User: The target is a bacterial polymerase beta nucleotidyltransferase domain-containing protein, possibly just one domain of it: MERRIAQALEPRDEVLEAYLFGSQATGAAQAHSDIDIAVYVDEARLVQSGYGYAAELAAHLMGALGTNEIDVVLLNRAPPVLYHRVLRDGRRILARDLRATTTREGYALSRYCDFLPQLSKMHAARRAAGSRAR

The starting binder is a nanobody: EVQLVESGGGLVQPGGSLTLSCAASGSTSSIRLTAWYRQAPGKKRELVAGIFSDGSTFWMDSVKGRFTISRDNAKNSVYLQMNSLRAEDTAVYYCAAGLNERFVRFNGYDYWGQGTLVTVSS

This is the structural model for those sequences.
Amino acid sequence: MERRIAQALEPRDEVLEAYLFGSQATGAAQAHSDIDIAVYVDEARLVQSGYGYAAELAAHLMGALGTNEIDVVLLNRAPPVLYHRVLRDGRRILARDLRATTTREGYALSRYCDFLPQLSKMHAARRAAGSRAR
Amino acid sequence: EVQLVESGGGLVQPGGSLTLSCAASGSTSSIRLTAWYRQAPGKKRELVAGIFSDGSTFWMDSVKGRFTISRDNAKNSVYLQMNSLRAEDTAVYYCAAGLNERFVRFNGYDYWGQGTLVTVSS
Repeated sequence: MERRIAQALEPRDEVLEAYLFGSQATGAAQAHSDIDIAVYVDEARLVQSGYGYAAELAAHLMGALGTNEIDVVLLNRAPPVLYHRVLRDGRRILARDLRATTTREGYALSRYCDFLPQLSKMHAARRAAGSRAR
Repeated sequence: EVQLVESGGGLVQPGGSLTLSCAASGSTSSIRLTAWYRQAPGKKRELVAGIFSDGSTFWMDSVKGRFTISRDNAKNSVYLQMNSLRAEDTAVYYCAAGLNERFVRFNGYDYWGQGTLVTVSS
């Protein structure tokens, strides 16, 4: 499966790196697709942006993989918690330039670390209300 | 509270053209995404093309360059222009509407039409 996804993404020069990650890790597995793909793209190469690009890429992958159950996340605009979750729980399946990719991963981790005080506050509030953190 | 009605299906020769309509009624301002799916006999429904409320579009590779999707907000309608039709385009075509623009997967749509048959006969 990972190789089929990477093959489908290979001709897409705007895709700089891609990750396969599981919606089961987010607690929303029952509502999400079986295949969650995150990409970081060169936005200067896009014909359209926002939801249109992500939807077009999802449609391409649906055809290549023979399934309608694909979600695409655009990491360029992802919140720090989501980006970190993709890096922590996902597998990188494509990288055009590994040095550039790992530099961006480092920035994503830095943004997540800057967010940690707020995240800890949210987790403490959830534990007080009976929610489980982690 | 949204109803979708497809129209414009029919019989056409290979290489021909058809325009399908999806007319929405009810709470149409809440629609964020409209898409066309198709189902050939004995096959699963598959995505064809979609259009978001901001006008951005997407389509399957198999129809790229042959099909165009557009929206007329005054009529609350989405159109699928199908050109260069092939026998493999024969299917029942369904319109689907979603209230959430983040999910284009099959289970992400909130409303479905009843379908319109397109037959491409050699």

Where do the two meet?

Model: The site spans a helical face of the target, from Y51 to G63, and the loop and strand that follow, bearing N68, E69 and D71. Binder residues L47, F52, F58 and M60, from the framework and CDR2, lie against the helix. The binder's CDR3 reaches the helix with E101 and V104, and the loop and strand with F103, R105, F106 and N107. Numbering is sequential along each chain and follows no antibody scheme. All structures and mutation effects here come from computation, and none is measured experimentally.

User: What does F106E do in the first trial?

Model: It gives a predicted gain. In CDR3, F106 rests against target N68 and shares a backbone hydrogen bond with it. Glutamate keeps both contacts and adds another hydrogen bond to N68, while binder R105 and N107 settle against target E69. These additions seem to outweigh having a negative charge near E69. This variant becomes the template, the best design so far, on which the next mutation is made.

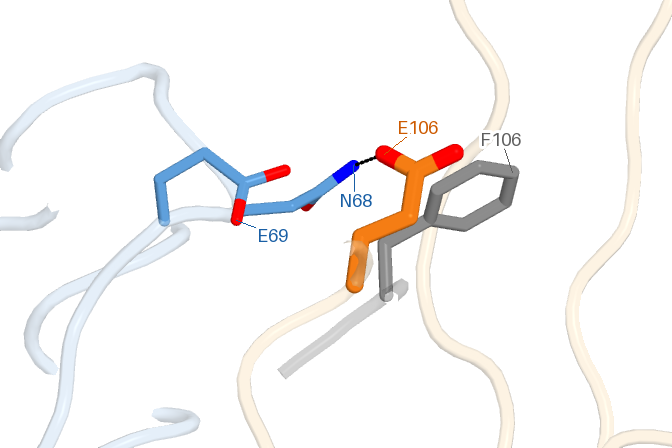
F106E beside target N68 and E69, with the old side chain gray, the new one orange and target residues blue. The close-ups each come from a single predicted structure, whose polar contacts are dashed; the text counts only contacts that most of the models share.

User: How does S56H fare in CDR2?

Model: The result is a predicted loss. Serine only grazes target Q48 and G52, whereas histidine presses against both. Binder Y37 gains contact with target N68, and binder D54 a hydrogen bond to target Y51, but binder R105 loses its packing against target D34. That may contribute, though the contacts give no clear explanation. S56 stays.

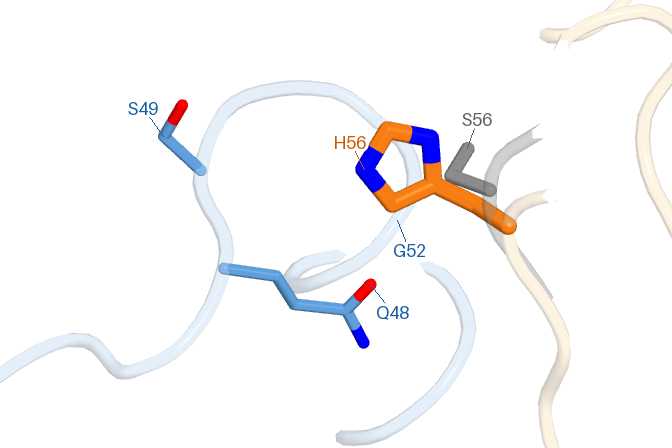
S56H with target Q48, S49 and G52.

User: And V104I?

Model: Predicted binding is essentially unchanged. Valine touches target A55, and the larger isoleucine also reaches A58, A59 and M62 along the helix. The extra hydrophobic contact brings no evident benefit, so the template keeps valine.

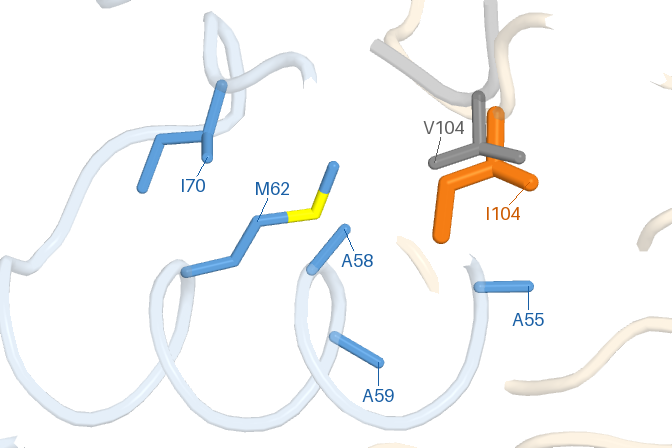
V104I with target A55, A58, A59, M62 and I70.

User: What happens with R105Y?

Model: This trial ends in a predicted loss. In the template, R105 forms salt bridges with target D34 and D71. Tyrosine spreads over target A31 to S33 and E69 to D71, but has no charge to pair with the aspartates. Binder R102 picks up a salt bridge to D71, while binder F103 loses contact with it. This acidic patch probably prefers a positive charge at 105 to broad contact, and arginine is retained.

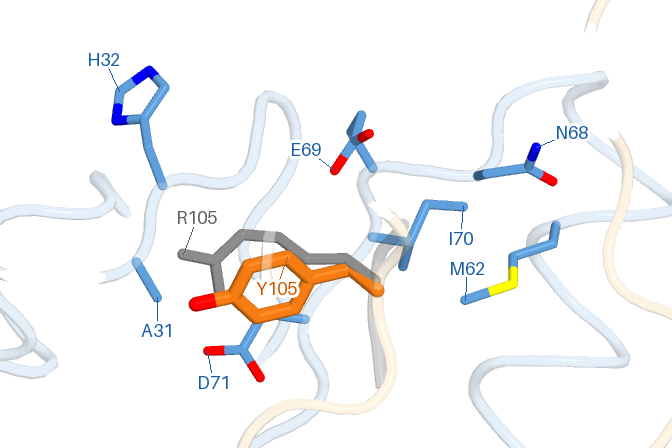
R105Y with target residues including A31, H32, E69, I70 and D71.

User: What about N107L?

Model: A loss is predicted. N107 hydrogen-bonds to target E69 through both its backbone and its side chain. Leucine still lies against E69 but makes neither bond, which likely leaves a charged group poorly satisfied beside a nonpolar one. The mutation is not kept.

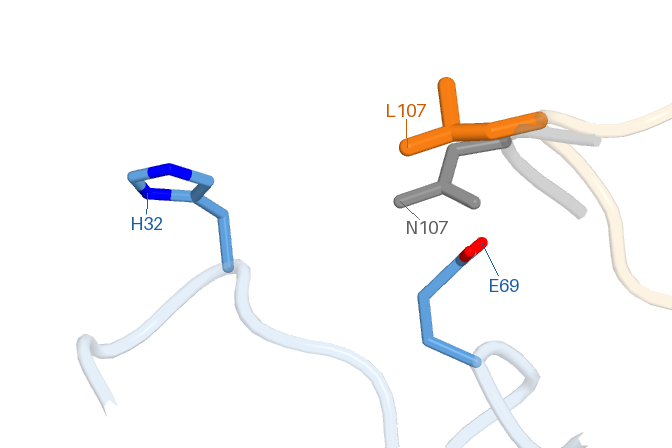
N107L with target H32 and E69.

User: How does E101W compare with the template?

Model: It comes out as a predicted loss. Glutamate both touches target Y51 and hydrogen-bonds to it, while tryptophan only touches it. A large aromatic ring apparently cannot make up for the polar bond, so E101 remains.

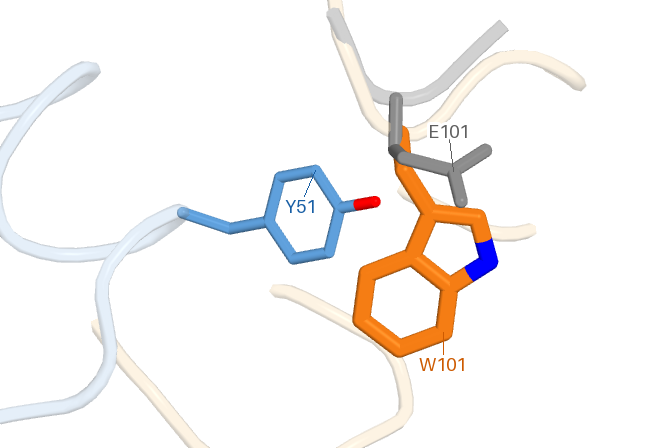
E101W with target Y51.

User: What is the effect of F103K?

Model: It brings a predicted gain and enters the template. Phenylalanine sits against target D71, which lysine hardly reaches. However, the backbones of binder V104 and R105 now hydrogen-bond to D71, and binder R102 meets target Y51. Lysine forms no salt bridge, so the benefit may come from letting CDR3 settle around the aspartate once the ring is gone.

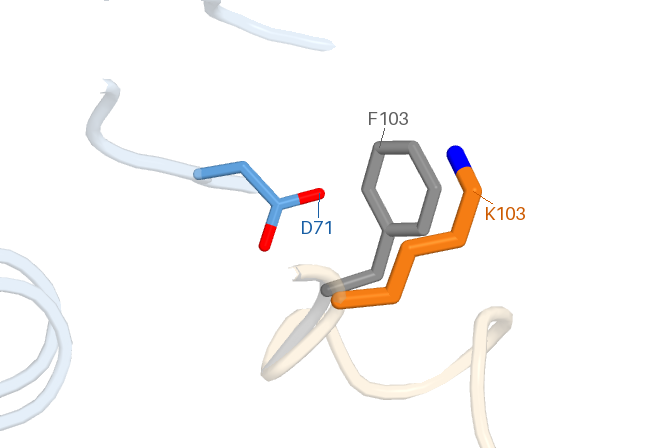
F103K with target D71.

User: What does S56G do?

Model: The prediction stays about level. Serine's faint contact with target Q48 and G52 shrinks to a faint contact with Q48 alone, suggesting that this side chain contributes little. The template keeps serine.

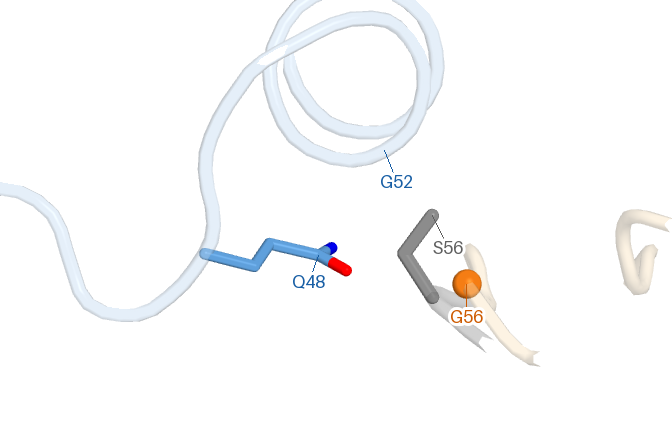
S56G with target Q48 and G52.

User: And N107S?

Model: Here there is a predicted gain, and serine is carried forward. In the current template, asparagine hydrogen-bonds to target D34 and E69. Serine keeps the backbone and side-chain bonds to E69, but gives up the D34 bond and the packing against E69. Taken with the leucine result, this suggests that the bonds to E69 are what matter, although the contacts do not explain why serine beats asparagine.

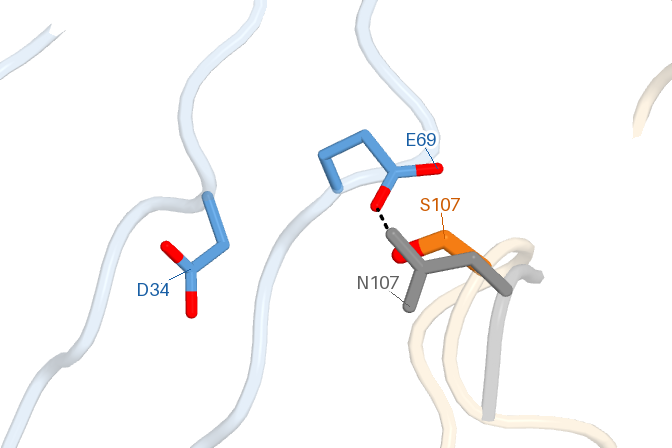
N107S with target D34 and E69.

User: How does T28I fare in CDR1?

Model: No real change is predicted. Neither threonine nor isoleucine makes lasting contact with the target, which fits a position outside the interface. T28 stays.

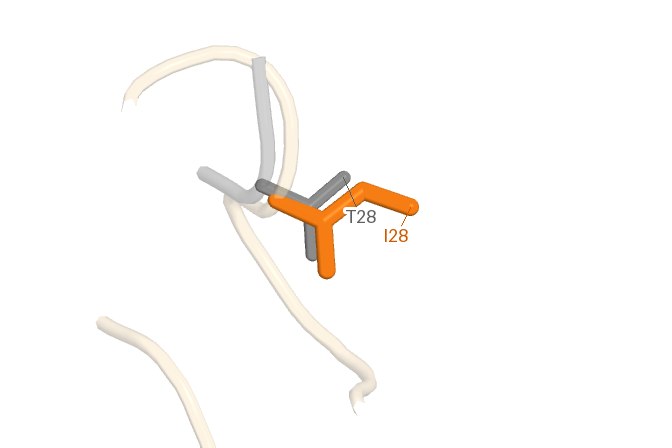
T28I, with no target residue near enough to draw.

User: What happens with K103D?

Model: It produces a predicted loss. Lysine's slight contact with target D71 disappears, along with the backbone hydrogen bonds from binder V104 and R105 to D71. Binder K44 also loses its hydrogen bond to the backbone of target G66. Repulsion between the new aspartate and D71 plausibly displaces the loop, and the template keeps lysine.

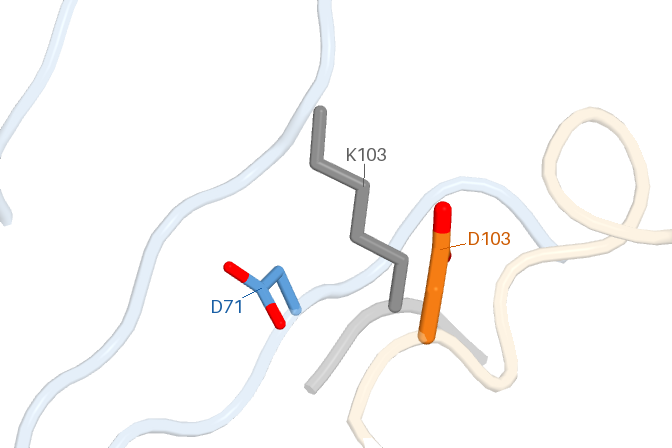
K103D with target D71.

User: What about T57G in CDR2?

Model: Predicted binding holds steady. The backbone of T57 hydrogen-bonds to target Q48, whereas glycine has no persistent contact with the target. That bond therefore looks dispensable, but the mutation offers no advantage and is not adopted.

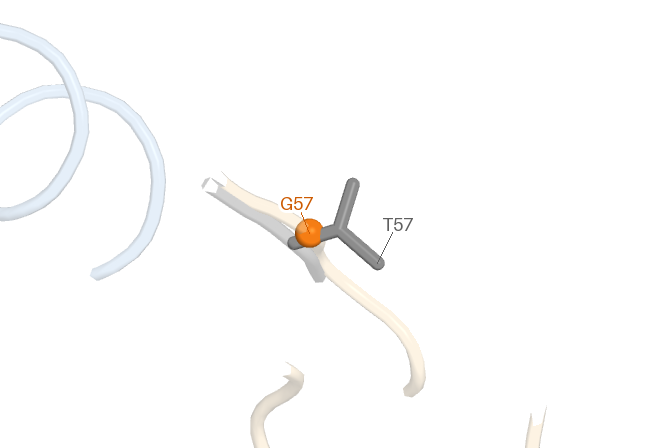
T57G, with no target residue close enough to show.

User: And T57H at the same position?

Model: This is also neutral in the prediction. Histidine preserves the backbone bond to target Q48 and adds nothing new, so side-chain identity seems to matter little here. Threonine remains.

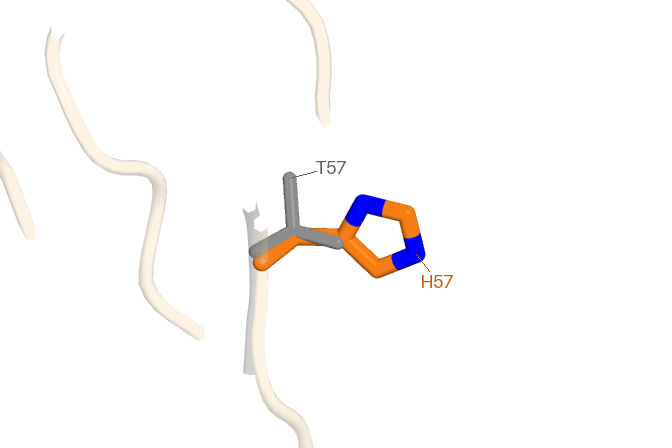
T57H, shown without target residues because none lies close enough.

User: What does V104F do?

Model: It yields neither a predicted gain nor a loss. Phenylalanine keeps valine's contact with target A55 and its backbone bond to target D71, and extends to A54 and V72. As with isoleucine, there appears to be room for bulk but no reward for it, so V104 stays.

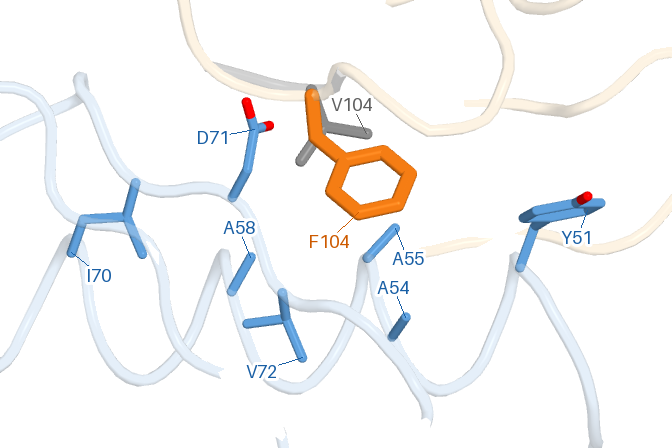
V104F with target residues including A54, A55, D71 and V72.

User: How does K103R turn out?

Model: The prediction is about the same as for the template, which keeps lysine. Arginine, like lysine, only brushes target D71. Both are flexible and positive, which may suit these acidic surroundings better than phenylalanine or aspartate does.

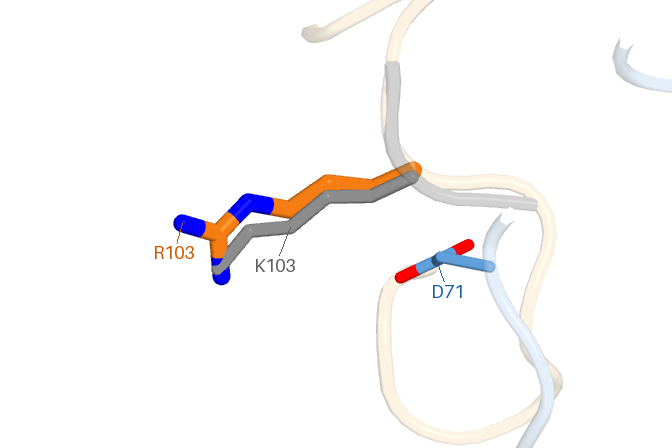
K103R with target D71.

User: Which variant ranks best overall?

Model: F103K/F106E/N107S does, with a large predicted gain over the start, although confidence in its modelled interface is only moderate. Its sequence is: EVQLVESGGGLVQPGGSLTLSCAASGSTSSIRLTAWYRQAPGKKRELVAGIFSDGSTFWMDSVKGRFTISRDNAKNSVYLQMNSLRAEDTAVYYCAAGLNERKVRESGYDYWGQGTLVTVSS

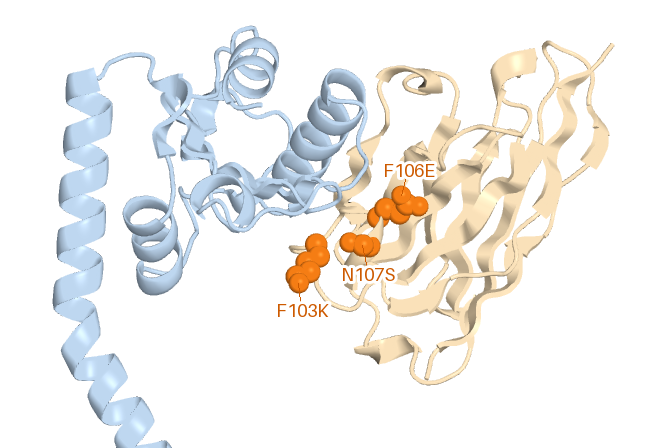
The whole final complex, with the target pale blue, the binder pale orange and the side chains of F103K/F106E/N107S as orange spheres.

User: What does this target want from a binder?

Model: The predictions favor a polar CDR3 matched to the target's D34, N68, E69 and D71. On the binder, that means arginine at 105 to bridge both aspartates, glutamate at 106 to hydrogen-bond to N68, and a small hydrogen-bonding residue, serine, at 107 for E69. Lysine or arginine is favored at 103, perhaps because it helps the neighboring backbone reach D71.

Against the target helix, the best model keeps hydrophobic binder residues L47, F52, F58 and V104, with glutamate preferred to tryptophan at 101 beside target Y51. Binder K44 and R45 add hydrogen bonds to the target loop, though no trial tests them, or L47, F52 and F58.

The predictions argue against aspartate at 103, histidine at 56, and trading the polar bonds at 101, 105 or 107 for aromatic or aliphatic contact. Larger hydrophobic residues at 104 and the mutations tried at 28 and 57 make little difference, so touching more of this target does not by itself improve predicted binding.